Q: What are the starting molecules, and how do they sit together?

A: The target is a putative zinc ribbon domain-containing protein from Bacteroidota: MENKIICQSCGMPLDTEAVKGTEKNGLKSNEYCKYCYEDGTFKNPKMNLEDMENNVKNQMKKLELHEYAIQKAVNILPALKRWKSN

The binder is a nanobody, numbered sequentially along its chain: QVQLVESGGGSVQAGGSLRLSCAASGNTSSIFYVGWFRQAPGKEREGVAALTTSDGTTYYADSVKGRFTVSLDNAKNTVYLQMNSLKPEDTALYYCAAVVKDGDSYYYGFPAKKYWGQGTQVTVSA

Computed backbone of the complex, before any changes:
Amino acid sequence: MENKIICQSCGMPLDTEAVKGTEKNGLKSNEYCKYCYEDGTFKNPKMNLEDMENNVKNQMKKLELHEYAIQKAVNILPALKRWKSN
Amino acid sequence: QVQLVESGGGSVQAGGSLRLSCAASGNTSSIFYVGWFRQAPGKEREGVAALTTSDGTTYYADSVKGRFTVSLDNAKNTVYLQMNSLKPEDTALYYCAAVVKDGDSYYYGFPAKKYWGQGTQVTVSA
């Protein structure tokens, strides 16, 4: 099984170049997705961990994903780079 | 766009088996989660079984665990629901739903879309 890199802000798999965010020099990020990170900065810089947890939970609930799938996605967030260091 | 077509429904006696199919067409490479749902007359729609396509993880409602199995045939873009030891309370209209990346997005809801099939009827007589 190949290791998948995931967005260190929201947990989204970065499985194509198109989902990757951009650094200030325009290169694709290998750490953050385009919905969290653009031009070297977070698009929602004032969002805290609880805000991200609630957002992920609410969006997955709208899609009617199984509760264990939602729990798994929320539970990885505290360990992501964005949230550990701030 | 993704289109989903369910098949395999029918009538069986309690204790019997059926296998439902959910054939996907269109932009199928963007599907990351497929769920089976059912709705009995006068009841709310409920999730029955689901599969995450990236790692094959499966999920089941407690009421069907051990009796139903969801699986994926990537070559045919088809998700199956094997239903064994059927009970009269399993009688319902069964739908599949696929959650897809919207363009190059993914399943945390940013921005993802859900597509539904038309449903296939399962009737289990006592």

All structures and outcomes here are computed predictions, not measurements. The binder's CDR3 rests against target M12, Y35 and L63, while its Y59 lies on target H66, Y68 and A69. Salt bridges join binder R45 and K114 to target E64, binder K101 to target D15, and binder D55 to target K72. Each trial makes replacements in the incumbent, the best binder so far.

Q: Would D102Y, in CDR3, be worth keeping?

A: Not especially; predicted binding barely changes. The aspartate grazes target Y35, whereas tyrosine hydrogen-bonds to target T16 and leans on V19. The new contacts bring no clear benefit, so the starting design stays.

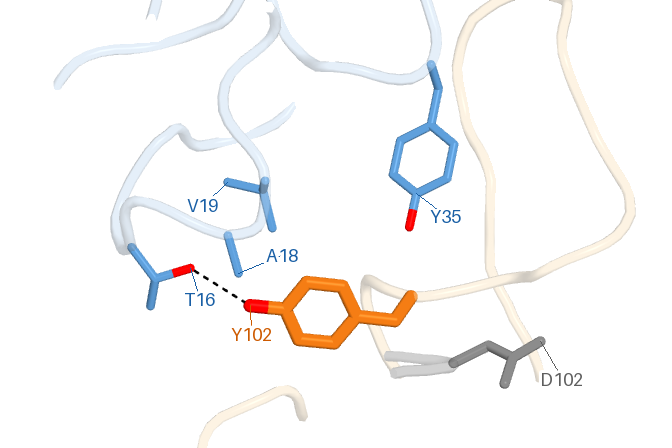
D102Y near target T16, V19 and Y35, with the old side chain gray, the new one orange and target residues blue. Here and below, any dashes link polar atoms that lie close in one sampled model; the discussion ignores those that don't recur across predictions.

Q: I can only afford improvements. Does S105G, in CDR3, qualify?

A: It doesn't; predicted binding is flat. Serine skims target Y35 and glycine skims M12 and Y35, so the hydroxyl seems dispensable.

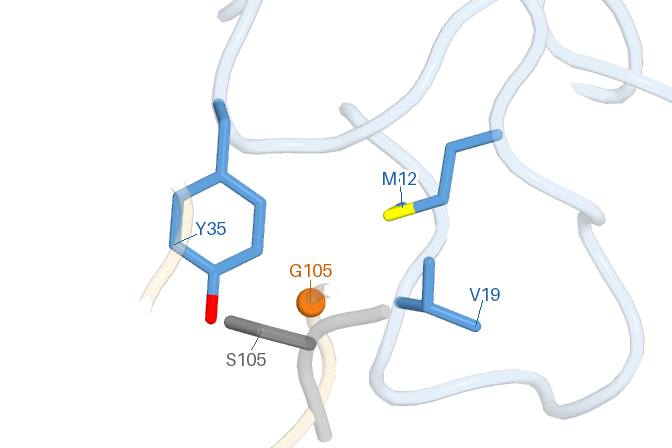
S105G near target M12, V19 and Y35.

Q: With A112S as the only difference, would binding stay the same?

A: Yes, about the same in the prediction, so the incumbent stays. Both small side chains rest on target L63 at this CDR3 position.

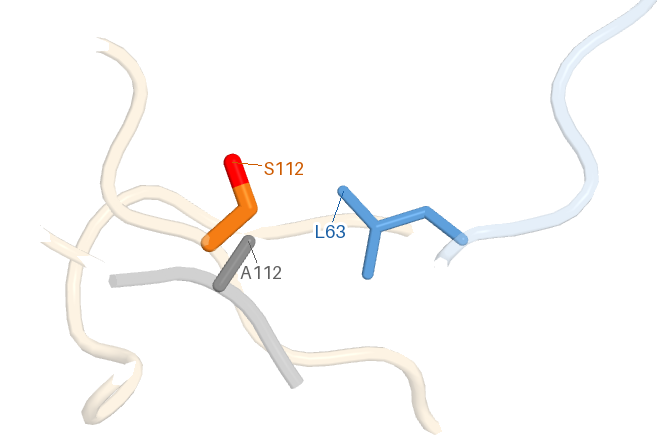
A112S beside target L63.

Q: Does the S105D variant lose affinity?

A: No, it gains predicted affinity and becomes the incumbent. Serine's faint touch on target Y35 goes, and aspartate has no lasting partner. Binder V99 moves from target L63 to L65, and binder K101 meets target P13, so the benefit may come indirectly from how CDR3 settles.

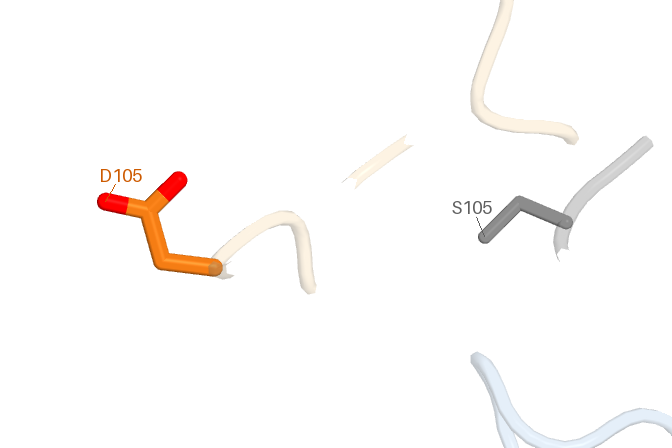
S105D, with the old binder overlaid on the new pose and no target residue close enough to draw.

Q: Would F32L in CDR1 with F110I in CDR3 be worth adopting?

A: No, predicted binding declines. Binder F110 covers target G11, M12, P13 and M60, but isoleucine keeps only M12. Leucine loses F32's slight touch on target L65, and the pose shifts. Losing the broad ring is a plausible cause, though the two replacements aren't separated.

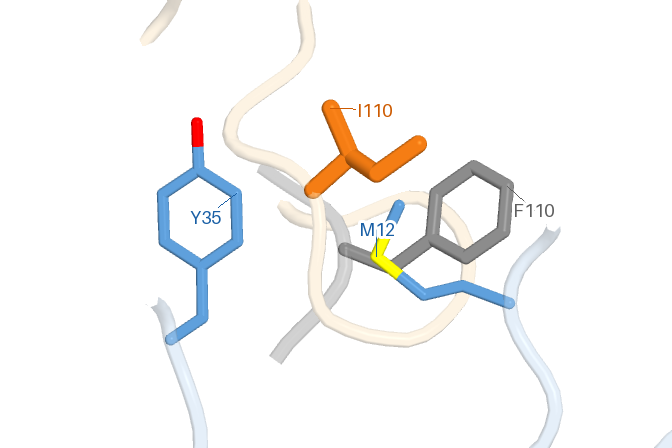
F110I near target M12 and Y35, with the old binder overlaid on the new pose.

Q: Does G103E, in CDR3, earn a place?

A: It doesn't; predicted binding goes down. Glycine brushes target Y35, and glutamate brushes K34 as well, without a salt bridge. The contacts don't explain the decline.

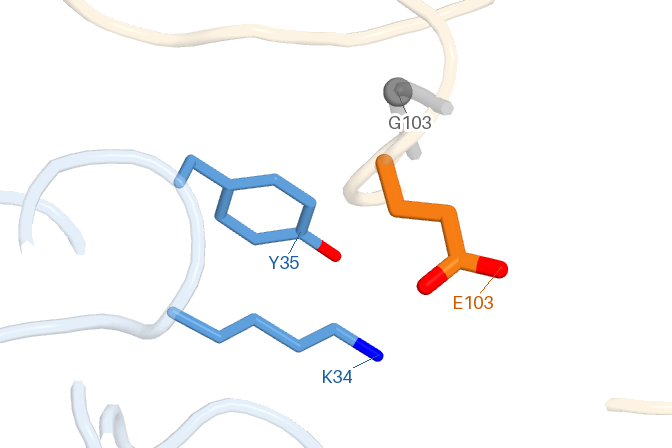
G103E near target K34 and Y35.

Q: Would binding hold steady with D55W in CDR2 and Y108N in CDR3?

A: No, it is predicted to decrease. Tryptophan trades the salt bridge to target K72 for packing on M60, A73 and I76. Position 108 goes from grazing target N55 to bonding with it through the backbone. Binder K114 also loses its bridge to target E64. The lost charge pairs may matter, but neither replacement can be blamed alone.

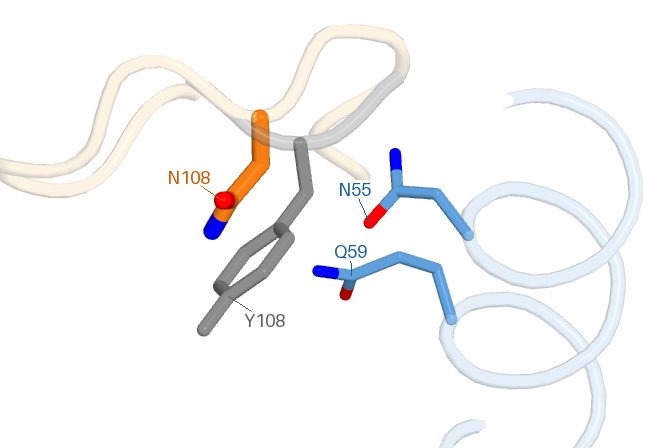
Y108N near target N55 and Q59.

Q: Does G109F, in CDR3, cost affinity?

A: Yes, predicted affinity is lost. Glycine lies lightly against target C10, M52, N55 and V56. Phenylalanine packs on C10, but neighboring binder F110 loses target G11, suggesting that bulk here unsettles the loop.

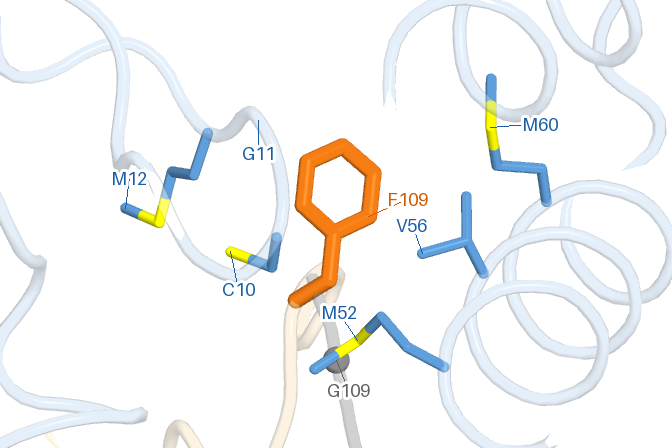
G109F among target C10, M52 and V56.

Q: Would F110L be worth keeping?

A: No, predicted binding declines sharply. Phenylalanine spans target G11, M12, P13 and M60, while the leucine variant cannot be placed reliably. Being hydrophobic is apparently not enough here.

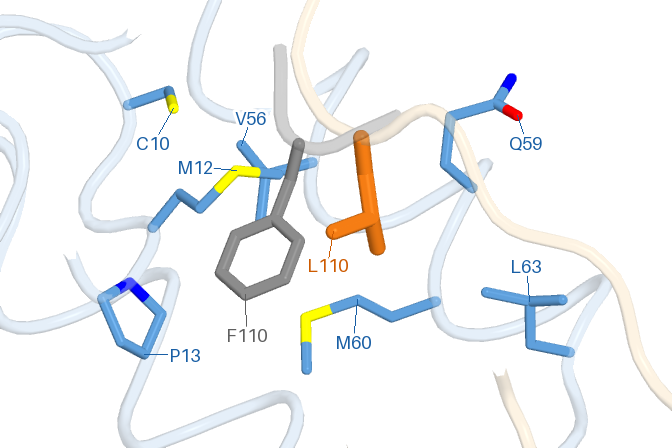
F110L among target C10, M12, P13 and M60.

Q: Does Y106W, in CDR3, count as an improvement?

A: It doesn't; predicted binding drops. Tyrosine has no stable partner, and tryptophan reaches target M12 and Y35. However, binder K101 loses target P13 and binder F110 loses target G11, so the larger ring may gain contacts at its neighbors' expense.

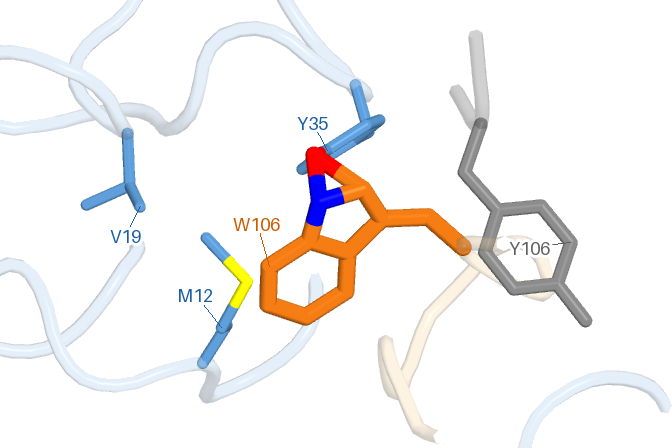
Y106W near target M12, V19 and Y35, with the old binder overlaid on the new pose.

Q: Would D102E alone leave binding unchanged?

A: No, predicted binding increases, and this becomes the incumbent. Both acids only graze target Y35, and binder K101 loses target P13. These contacts leave the gain unexplained.

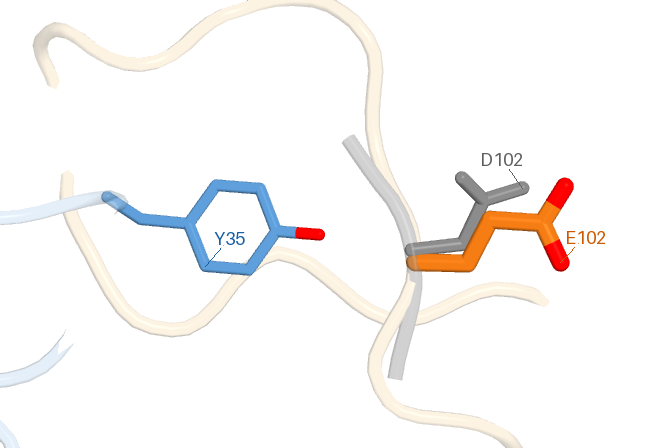
D102E near target Y35.

Q: Do T52D and T57I together, both in CDR2, lose affinity?

A: Yes, in the prediction. Position 52 goes from no regular contact to skimming target K72, without a salt bridge, and position 57 skims it before and after. Binder F110 loses target C10, and binder Y108 loses its backbone bond to target N55. Either replacement could be responsible.

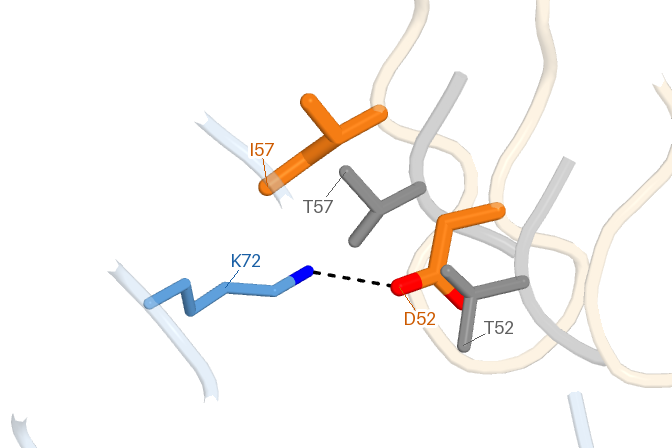
T57I and T52D near target K72.

Q: Would Y106W be worth adopting on the present incumbent?

A: No, predicted binding falls steeply. Here tyrosine rests on target K43, while tryptophan finds no consistent partner. Binder F110 loses target C10, and binder V99 slips from target L65 to L63, as it does with the earlier Y106W. Tryptophan seems to disturb CDR3 in both settings.

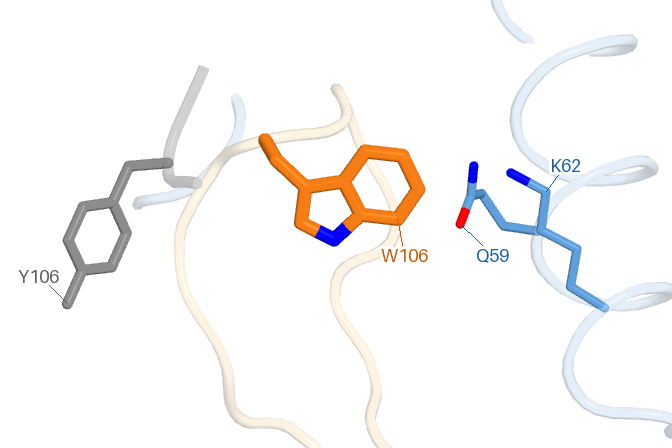
Y106W near target Q59 and K62, with the old binder overlaid on the new pose.

Q: Does S54F, in CDR2, merit the expense?

A: It does; predicted binding goes up, making it the incumbent. Serine has no lasting contact. Phenylalanine lies against target K4, I6, P13 and D15, and its backbone hydrogen-bonds to K4. The ring probably helps by covering a partly nonpolar patch beyond serine's reach.

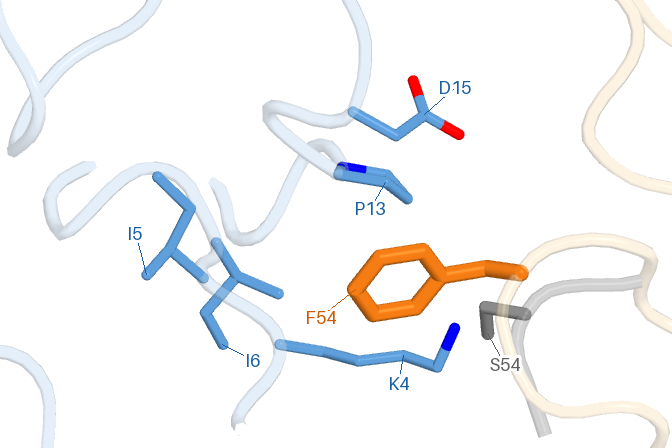
S54F beside target K4, I6, P13 and D15.

Q: Would binding stay the same with F110L now?

A: No, it is predicted to decrease greatly. Phenylalanine covers target C10, G11, M12, P13, V56 and M60, with a backbone bond to Q59. Leucine rests only on target M12 and Y35, and the pose shifts. Binder F54 evidently cannot make up for this ring.

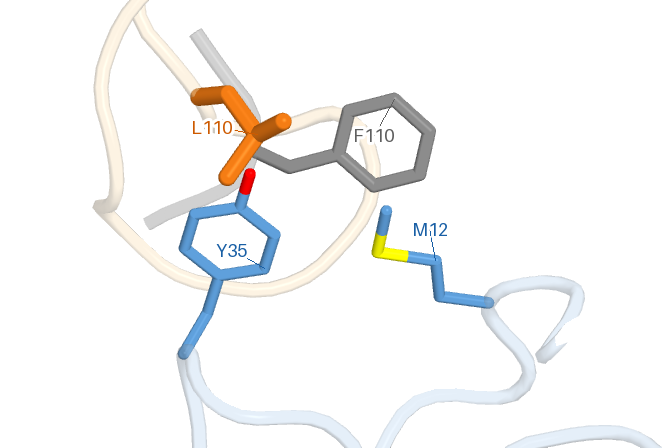
F110L near target M12 and Y35, with the old binder overlaid on the new pose.

Q: Does T52D, paired with K113R in CDR3, lose affinity?

A: No, predicted affinity rises, and both enter the incumbent. Where threonine has no partner, aspartate now forms a salt bridge with target K72, and binder Y59 gains a hydrogen bond to that lysine. Position 113 only brushes target L63 either way. The bridge is an attractive explanation, but T52D is never tried alone, and its earlier pairing fares worse.

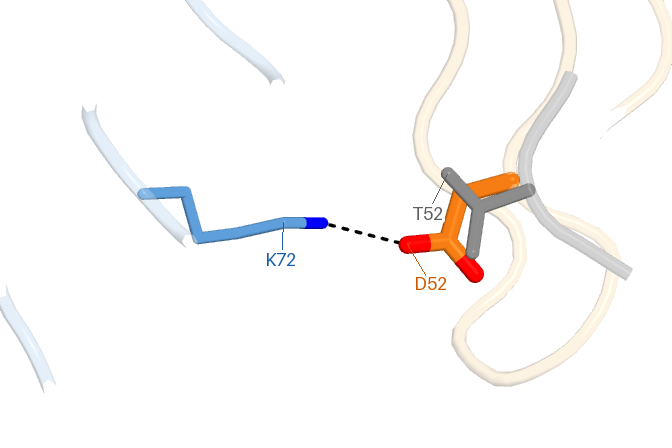
T52D beside target K72.

Q: Would F54L be worth keeping?

A: No, predicted binding declines sharply. Leucine retains target P13 but gives up K4, I6, D15 and the backbone bond. Like serine, it seems unable to span the patch that the ring covers.

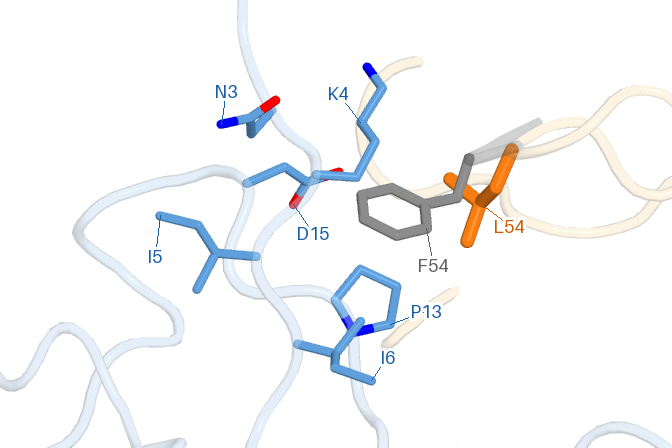
F54L near target K4, I6, P13 and D15.

Q: Does Y59T, in CDR2, qualify as an improvement?

A: It doesn't; predicted binding goes far down. Tyrosine lies along target H66, Y68 and A69 and hydrogen-bonds to K72, while the threonine variant has no dependable pose. Threonine keeps a hydroxyl but presumably lacks the reach and flat surface needed.

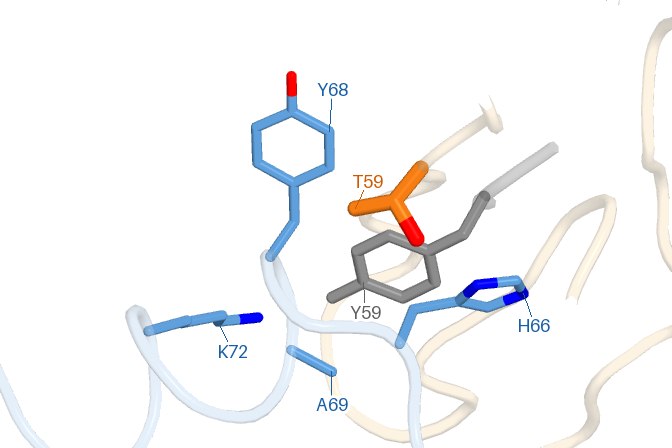
Y59T near target H66, Y68, A69 and K72.

Q: With F110P as the only difference, would binding hold?

A: No, a large decrease is predicted. Proline keeps target C10 and the backbone bond to Q59 and adds V56, but loses G11, M12, P13 and M60. Binder P111 also loses target M12. Again, the aromatic ring appears to be what matters.

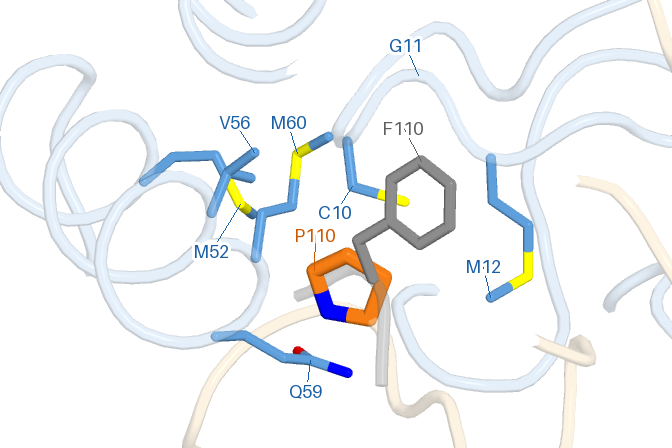
F110P among target C10, M12, V56 and Q59.

Q: Which design is best overall?

A: The one carrying T52D, S54F, D102E, S105D and K113R. It has a confidently modelled interface and is predicted to bind far better than the start: QVQLVESGGGSVQAGGSLRLSCAASGNTSSIFYVGWFRQAPGKEREGVAALDTFDGTTYYADSVKGRFTVSLDNAKNTVYLQMNSLKPEDTALYYCAAVVKEGDDYYYGFPARKYWGQGTQVTVSA

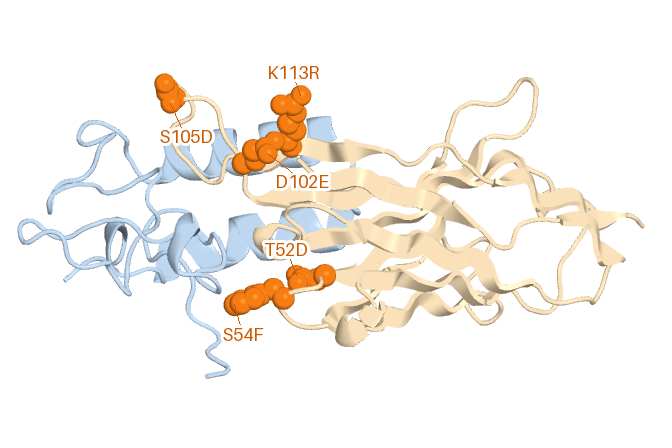
The final complex, with the target pale blue, the binder pale orange and side chains that differ from the start as orange spheres.

Q: What does this target want from a binder?

A: The predictions favor aromatic rings at binder positions 110, 54 and 59: phenylalanine over target C10 to P13 and M60, phenylalanine over target K4, I6 and P13, and tyrosine along target H66, Y68 and A69. Each smaller replacement tried alone at these positions is predicted to weaken binding greatly.

Around the rings, the favored design pairs charges: binder D52 and D55 with target K72, binder K101 with target D15, and binder R45 and K114 with target E64, though none of these pairs is tested in isolation. The predictions also prefer glutamate at binder 102 and aspartate at 105, despite little direct contact. They argue against tryptophan at 106, phenylalanine at 109 and glutamate at 103, and suggest avoiding extra CDR3 bulk that loosens binder F110's fit against the target.